Client: My target is the phosphocarrier protein HPr from Clostridia, and my binder is a nanobody facing a mostly helical patch on it.

Target: MVSKVVKVVNAEGLHMRPAGIVAKAAKDHPECEIMMKANGKDIKAKAVMQIMAAGIKKDTEVEIIVTGENEQAVLDEFVKMFEDGFGE

Starting nanobody: DVQLVESGGGLVQPGGSLRLSCAASGFTSDNIALGWFRQAPGKEREFIGAIIVAIDFTFYAVSVKGRFTISRDNSKNTLYLQMNSLRPEDTAVYYCAAGDPKGFVKPDGNHYWGQGTLVTVSS

Predicted structure:
């Protein structure tokens, strides 16, 4: 299990497009369980509806938690996506 | 101009299947969501599921997960809703919708709507 806290840089937060990017990336790693903690909620990274329901806005801190095979490399991938603002 | 035309509705038995089609045209960008909503008598429009076109990713409301599947044809002119294991509570007018991926799940935005196709699940 590895984790890191990231800050959302997207002006409109984790709306449907970045939420979909997170969920798609999470489904590409079936060897890992990928969870997020934000706004006092535990969120499955695979679940677009949970991500959007969490109300994650710009500057919200999100803890990304990865458990499984190659967990550090998978964590680093997700951290980079957040830091890059999902191409926005 | 964006145009959405639904077809394929009808009467089906409980436990049955039905495939809805939506002829969709007039998009100038792939920064859109395409999806399905339904409206049962006396209720508000309910989100069913959508494709986020720019990333080719689909997701569904919990109420239909595992029973309904959204797909598009290779020409990207037709959106489909495959409905399996239908129940009487699935009876509704089904709407194809297009709009901004931001806030698409909520029906009160600036969506483009089709005219709807009625699905009745009844013995």
């Amino acid at each position: 299990m590895v984790s890191k806290v990231v800050k959302v840089v997207n002006a409109e937060g984790l709306h449907m497009r970045p939420a979909g990017i997170v969920a798609k990336a999470a489904k590409d790693h079936p060897e890992c369980e990928i969870m997020m903690k934000a706004n006092g909620k535990d969120i499955k990274a695979k679940a677009v509806m949970q991500i959007m329901a969490a109300g994650i806005k710009k500057d919200t801190e999100v803890e990304i938690i990865v458990t499984g095979e190659n967990e550090q490399a998978v964590l680093d991938e997700f951290v980079k996506m957040f830091e890059d603002g999902f191409g926005e | 101009d964006v145009q959405l035309v639904e077809s394929g509705g009808g009467l089906v038995q409980p436990g049955g299947s039905l495939r809805l089609s939506c002829a969709a045209s007039g998009f100038t960008s792939d920064n859109i969501a395409l999806g399905w909503f339904r409206q049962a008598p006396g209720k508000e429009r309910e989100f069913i599921g959508a494709i986020i076109v720019a990333i080719d990713f689909t997701f569904y409301a919990v109420s239909v997960k595992g029973r309904f599947t959204i797909s598009r044809d290779n020409s990207k002119n037709t959106l489909y809703l495959q409905m399996n294991s239908l129940r009487p509570e699935d009876t509704a007018v089904y709407y194809c919708a297009a709009g901004d991926p931001k806030g698409f799940v909520k029906p009160d935005g600036n969506h483009y709507w089709g005219q709807g196709t009625l699905v009745t699940v009844s013995s």

What does the site look like?

Consultant: HPr presents a nonpolar surface made of Met16, Val48 and Met49, next to a helical stretch from Gly20 to Lys27. A loop contributes its Glu12 and His15. All structures and outcomes here come from a structure prediction model, with no binding measurements behind them. Numbering runs sequentially along each chain, without an antibody scheme.

Client: The first candidate is F59W. The nanobody's Phe59, in CDR2, rests on target Met16, Val48 and Met49. If the starting design acquires this substitution, which way does binding move?

Consultant: Sharply downward, the predictions say. No reliable bound arrangement emerges, perhaps because the larger indole cannot fit where the phenyl ring sits. The starting sequence remains our working design.

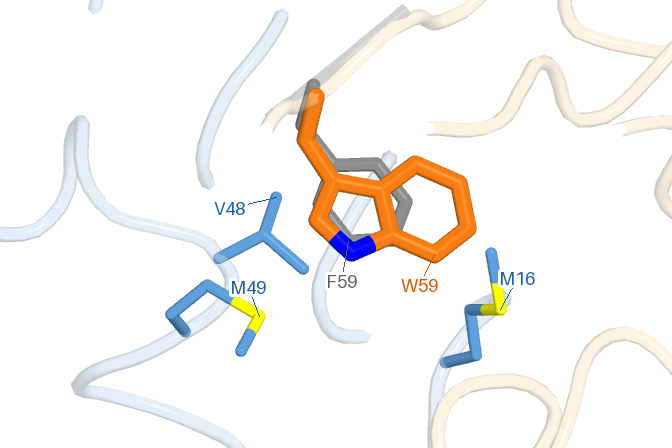
F59W is laid onto the earlier pose near target Met16, Val48 and Met49, with the old side chain gray, the new one orange and target residues blue. Throughout, dashed lines are the polar contacts of just the one model drawn; the text follows the consensus of the predictions, so the two can differ.

Client: Ile55 in CDR2 touches target Gly20 and Ile21 and makes a backbone hydrogen bond to Lys24. Would I55F be preferred over the working design?

Consultant: No, the working design is predicted to bind far better. The candidate cannot be placed with confidence. A rigid ring may be too bulky this close to the helix.

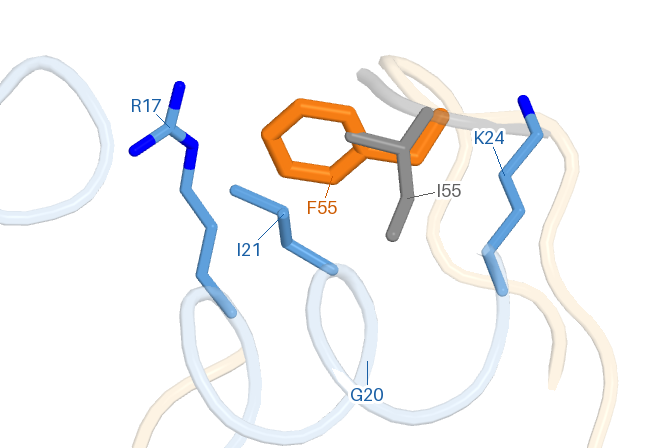
I55F is laid onto the earlier pose beside target Arg17, Gly20, Ile21 and Lys24.

Client: Phe104 in CDR3 lies against target Met16. True or false: F104Y costs some binding.

Consultant: False; predicted binding is about the same. Tyrosine keeps the Met16 contact, and its hydroxyl apparently adds little. With no gain, the working design keeps Phe104.

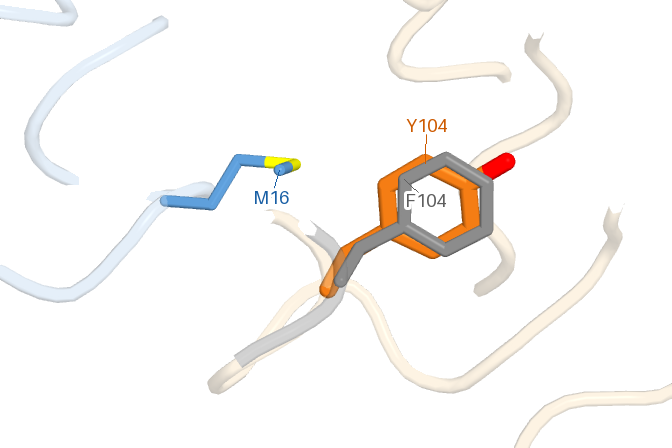
F104Y is shown with target Met16.

Client: Ile52 in CDR2 also touches target Met16. What's the verdict on I52M?

Consultant: Unfavorable, with weaker binding expected. The complex becomes uncertain, possibly because a long, flexible methionine supports the packing less well than branched isoleucine.

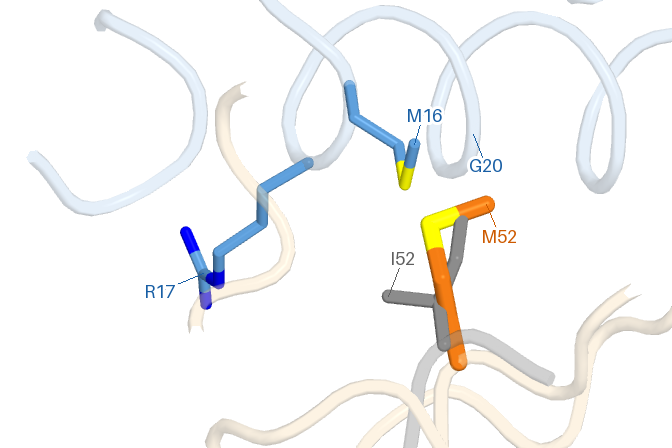
I52M is shown near target Met16, Arg17 and Gly20.

Client: I55W+V105W replaces Ile55, on target Gly20, Ile21 and Lys24, and CDR3's Val105, on target Met49. Is it true that this impairs recognition?

Consultant: True, modelled recognition suffers, and no dependable pose is found. Two tryptophans may crowd the interface, but their effects cannot be separated.

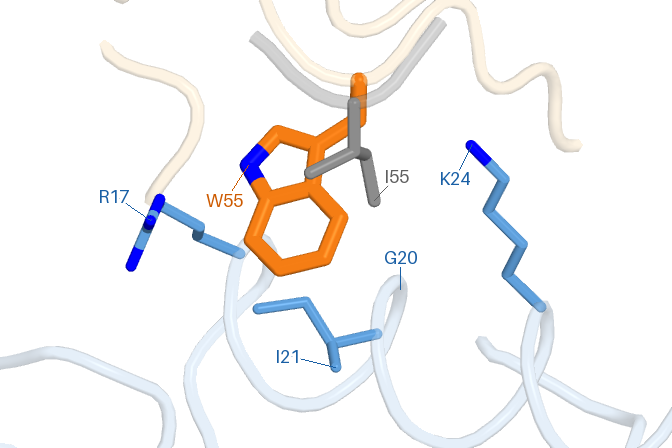
I55W is laid onto the earlier pose beside target Arg17, Gly20, Ile21 and Lys24.

Client: Take V105L alone, changing that valine on target Met49. Suppose I claim it binds about as well as the working design.

Consultant: The prediction disagrees: it binds better. Leu105 keeps target Met49 and also reaches Met16 and Met52, although nanobody Ala33 eases off Met16. One more carbon probably fills the space among these pliable methionines. V105L joins the working design.

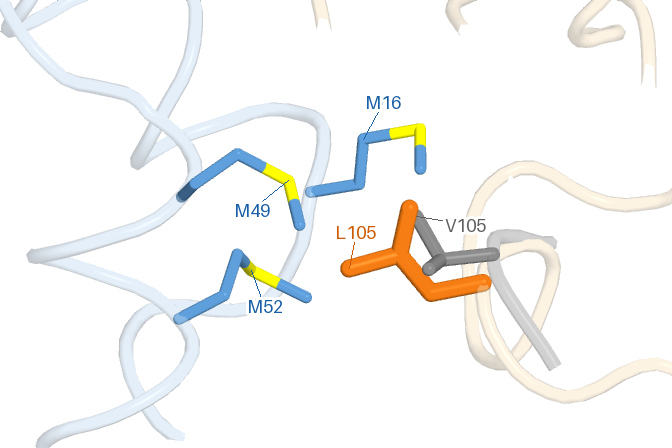
V105L is shown among target Met16, Met49 and Met52.

Client: Phe57 in CDR2 now contacts target Ala23, Lys24, Lys27 and Val48. Where does binding go with F57W?

Consultant: Most likely a long way down. The model finds no convincing complex. Tryptophan is still aromatic, so its size or shape is the likelier problem.

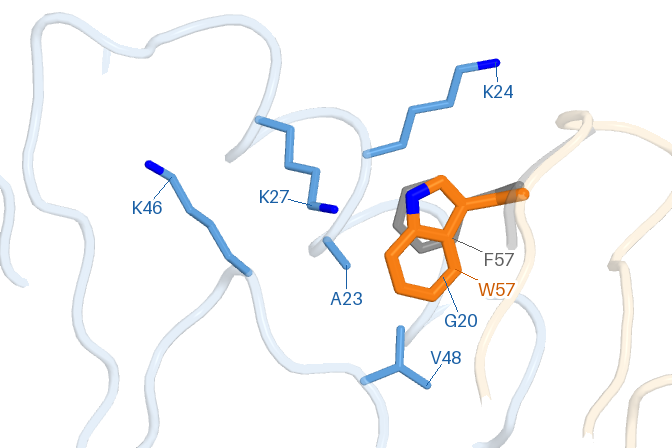
F57W is shown with target Gly20, Ala23, Lys24, Lys27, Lys46 and Val48.

Client: Back to Ile52, against target Met16. Would I52F engage HPr better than the working design?

Consultant: No, its computed binding is much weaker, and its placement is unresolved. There is probably too little room for a ring beside Met16.

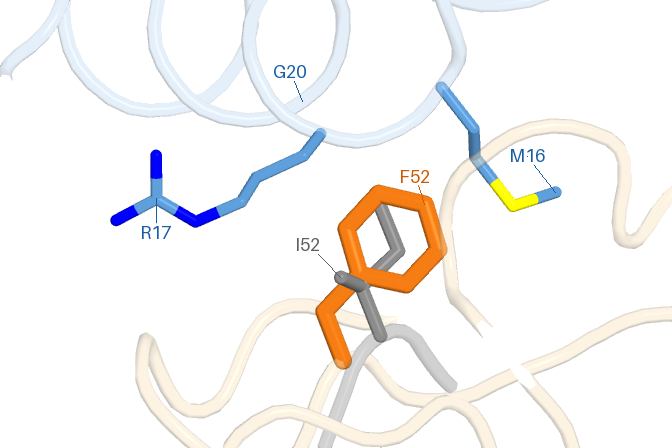
I52F is shown near target Met16, Arg17 and Gly20.

Client: Phe59 covers target Met16, Val48 and Met49, and CDR3's Pro101 touches that same Met16. True or false: F59R+P101R loses binding.

Consultant: True, and the predicted loss is large, with no trustworthy pose. Burying charges against nonpolar side chains is usually costly, though either arginine, or both, could be responsible.

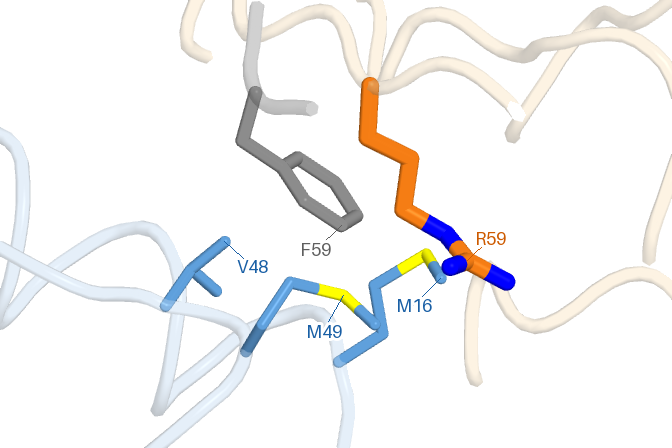
F59R is shown with target Met16, Val48 and Met49.

Client: Thr58 in CDR2 only grazes target Lys27, while Pro101 sits on target Met16. What's the verdict on T58A+P101F?

Consultant: Favorable: stronger predicted binding. Ala58 has no lasting contact with HPr, while Phe101 lies on target Met16 and Arg17. Nanobody Lys102 gives up its contact with target His15. The ring's added surface is a plausible cause, but neither substitution is assessed alone. Both enter the working design.

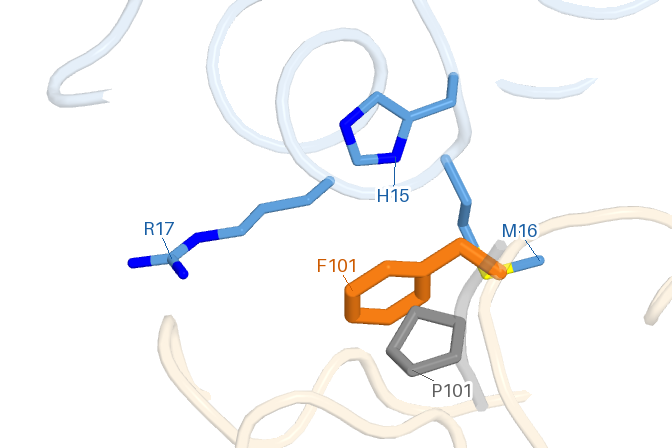
P101F is shown with target His15, Met16 and Arg17.

Client: Ile52 still meets target Met16. If I say I52Y impairs recognition, is that true?

Consultant: True, severely so in the model, which cannot settle on a bound position. This echoes phenylalanine and again suggests a space too tight for aromatics.

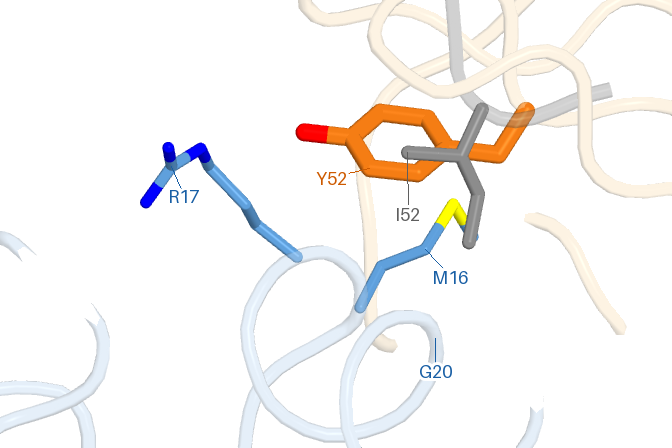
I52Y is shown near target Met16, Arg17 and Gly20.

Client: Phe57 lies along target Ala23, Lys24 and Lys27. My claim is that F57L and the working design bind about equally.

Consultant: False; the candidate is expected to bind worse. Leu57 touches target Gly20 and Lys24 but misses Ala23 and Lys27. A flat ring seems to cover the helix and the lysines' hydrocarbon stems better.

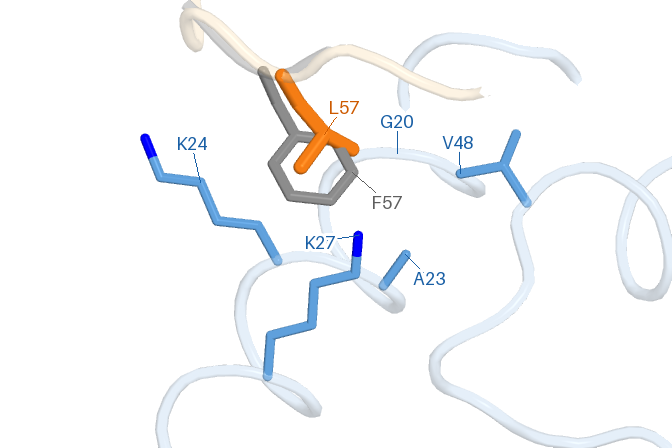
F57L is shown with target Gly20, Ala23, Lys24, Lys27 and Val48.

Client: Ala33 in CDR1 just brushes target Met16. If the working design acquires A33L, which way does binding move?

Consultant: Steeply downward, by prediction. Leu33 does pack against Met16, and nanobody Phe101 gains target Met52. However, the nanobody's Phe59, Phe101 and Lys102 lose their packing on target Met16, Arg17 and Glu12, respectively. The extra bulk appears to make its own contact by displacing others.

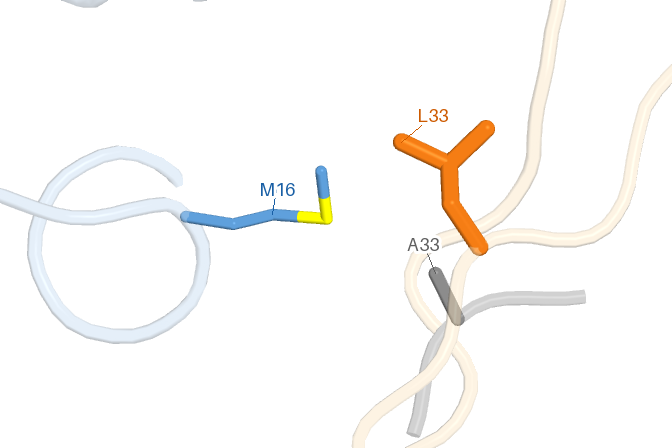
A33L is shown with target Met16.

Client: Would F57V, replacing the ring on target Ala23, Lys24 and Lys27, be preferred over the working design?

Consultant: No, modelled binding is better with the ring. Like leucine, Val57 reaches only target Gly20 and Lys24. Nanobody Lys102 also loses its packing and salt bridge with target Glu12, so the smaller side chain may shift how the binder sits.

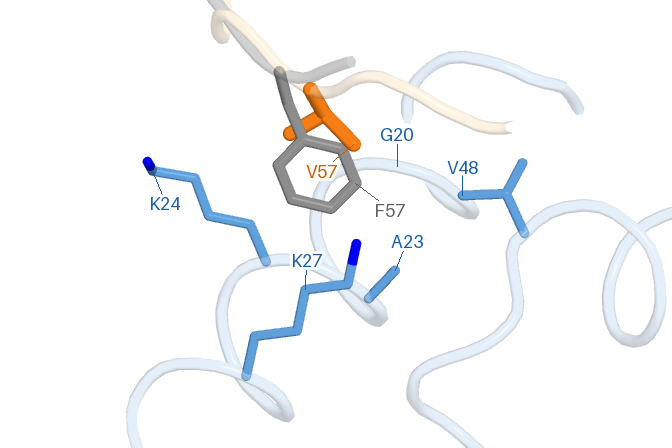
F57V is shown with target Gly20, Ala23, Lys24, Lys27 and Val48.

Client: Phe101 rests on target Met16 and Arg17. True or false: F101R gives up some binding.

Consultant: True, computed binding falls. Arg101 forms a salt bridge with target Glu12 and touches His15, but leaves Met16 and Arg17. Nanobody Leu105 loses target Met49, while nanobody Ala33 regains Met16. The new charge pair apparently does not repay the lost packing.

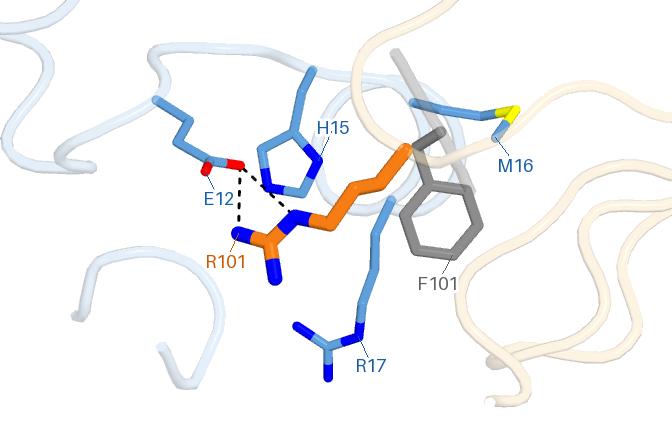
F101R is shown with target Glu12, His15, Met16 and Arg17.

Client: Asn31 in CDR1 hydrogen-bonds to target Arg17. How do you judge N31L?

Consultant: Very unfavorable, with much weaker binding predicted. Leu31 holds no stable contact with HPr. Its side chain cannot accept a hydrogen bond, which probably deprives Arg17 of a useful partner.

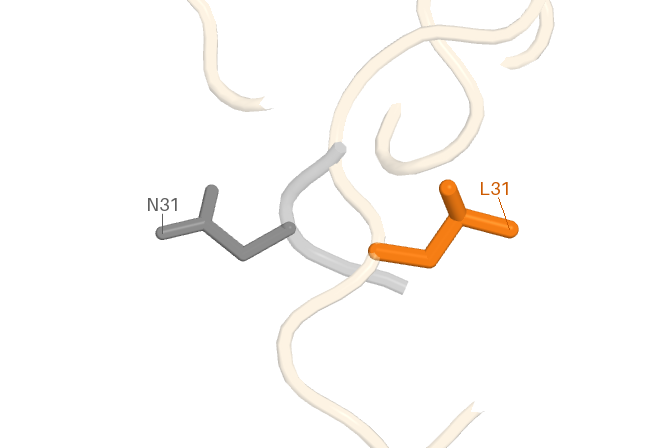
N31L is shown with the old binder laid onto the new pose and no target residue close enough to draw.

Client: N31D+I52L changes that partner of target Arg17 along with the isoleucine on target Met16. Is it true that recognition suffers?

Consultant: True, it is predicted to weaken. Yet Asp31 makes a salt bridge with Arg17 and Leu52 still touches Met16. The contacts do not explain the loss, and neither substitution can be singled out.

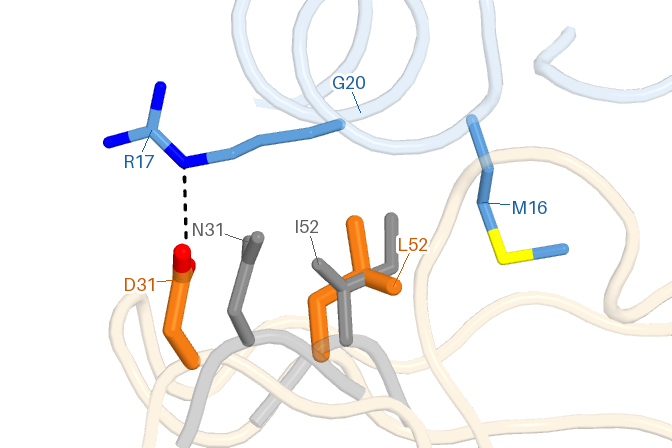
N31D+I52L is shown with target Met16, Arg17 and Gly20.

Client: Ala54 in CDR2 has only a glancing contact with target Arg17. I claim A54D leaves binding about equal. True or false?

Consultant: False; predicted binding improves. Asp54 both packs against Arg17 and forms a salt bridge with it. A short acidic side chain here seems well placed to meet the positive charge. A54D is carried into the working design.

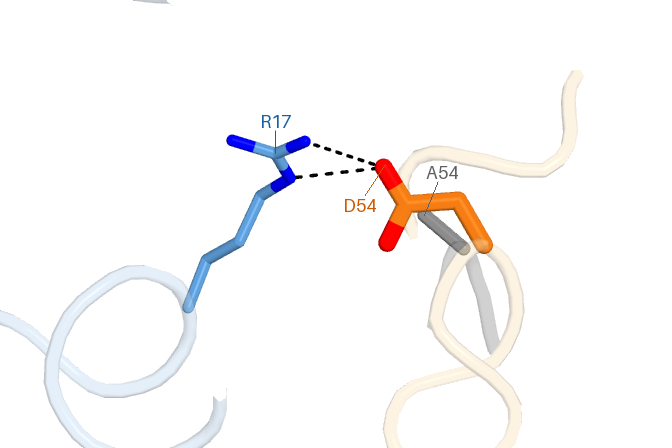
A54D is shown with target Arg17.

Client: Asn31 now only skims target Arg17, and Phe59 contacts target Met16, Val48 and Met49. Where does binding go with N31E+F59I?

Consultant: Downward, according to the model. Glu31 finds no consistent partner, Ile59 keeps target Met16 and Val48 but loses Met49, and nanobody Phe101 loses a contact with target His15. Thinner packing may be the cause, though the two substitutions are confounded. The working design stays as it is.

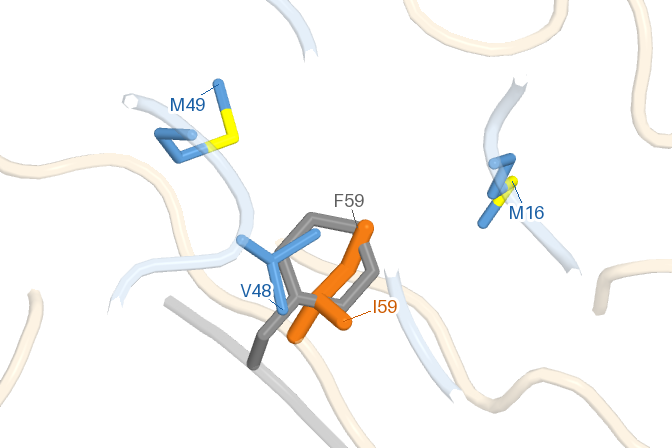
F59I is shown with target Met16, Val48 and Met49.

Client: Which design ranks highest overall?

Consultant: The one carrying A54D+T58A+P101F+V105L. It is predicted to bind far better than the starting nanobody, with a confidently modelled interface.

Final nanobody: DVQLVESGGGLVQPGGSLRLSCAASGFTSDNIALGWFRQAPGKEREFIGAIIVDIDFAFYAVSVKGRFTISRDNSKNTLYLQMNSLRPEDTAVYYCAAGDFKGFLKPDGNHYWGQGTLVTVSS

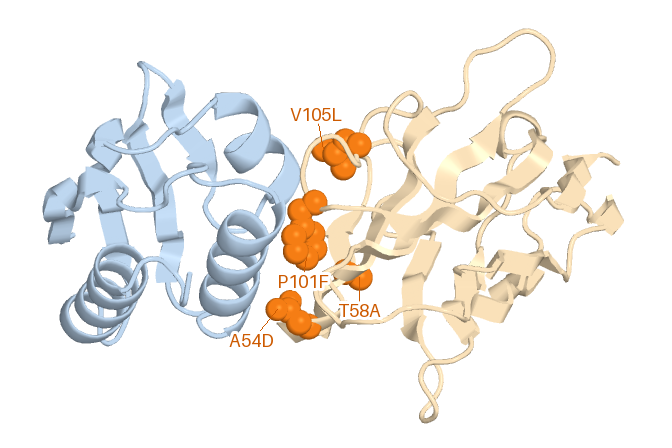
The whole final complex shows the target in pale blue and the binder in pale orange, with side chains that differ from the start as orange spheres.

Client: So what does this target want from a binder?

Consultant: The predictions favor closely fitted nonpolar side chains around HPr's Met16, supplied by the nanobody's Ile52, Phe59, Phe101, Phe104 and Leu105. Leucine at 105 also spans target Met49 and Met52, with framework Phe47 on Met49 as well. Position 104 accepts either phenylalanine or tyrosine. Along the target helix from Gly20 to Lys27, they favor nanobody Ile55, with its backbone hydrogen bond, and Phe57, which outranks both larger and smaller replacements.

They also favor complementary charges beside this core: nanobody Asp54 for target Arg17, and nanobody Lys102 for target Glu12. Asparagine remains the preferred residue at binder position 31.

They disfavor rings at binder positions 52 and 55, methionine at 52, tryptophan at 57 or 59, leucine at 31 or 33, and arginine in place of the core's nonpolar residues. A new contact or salt bridge does not by itself raise predicted binding, so check what happens to the packing around it.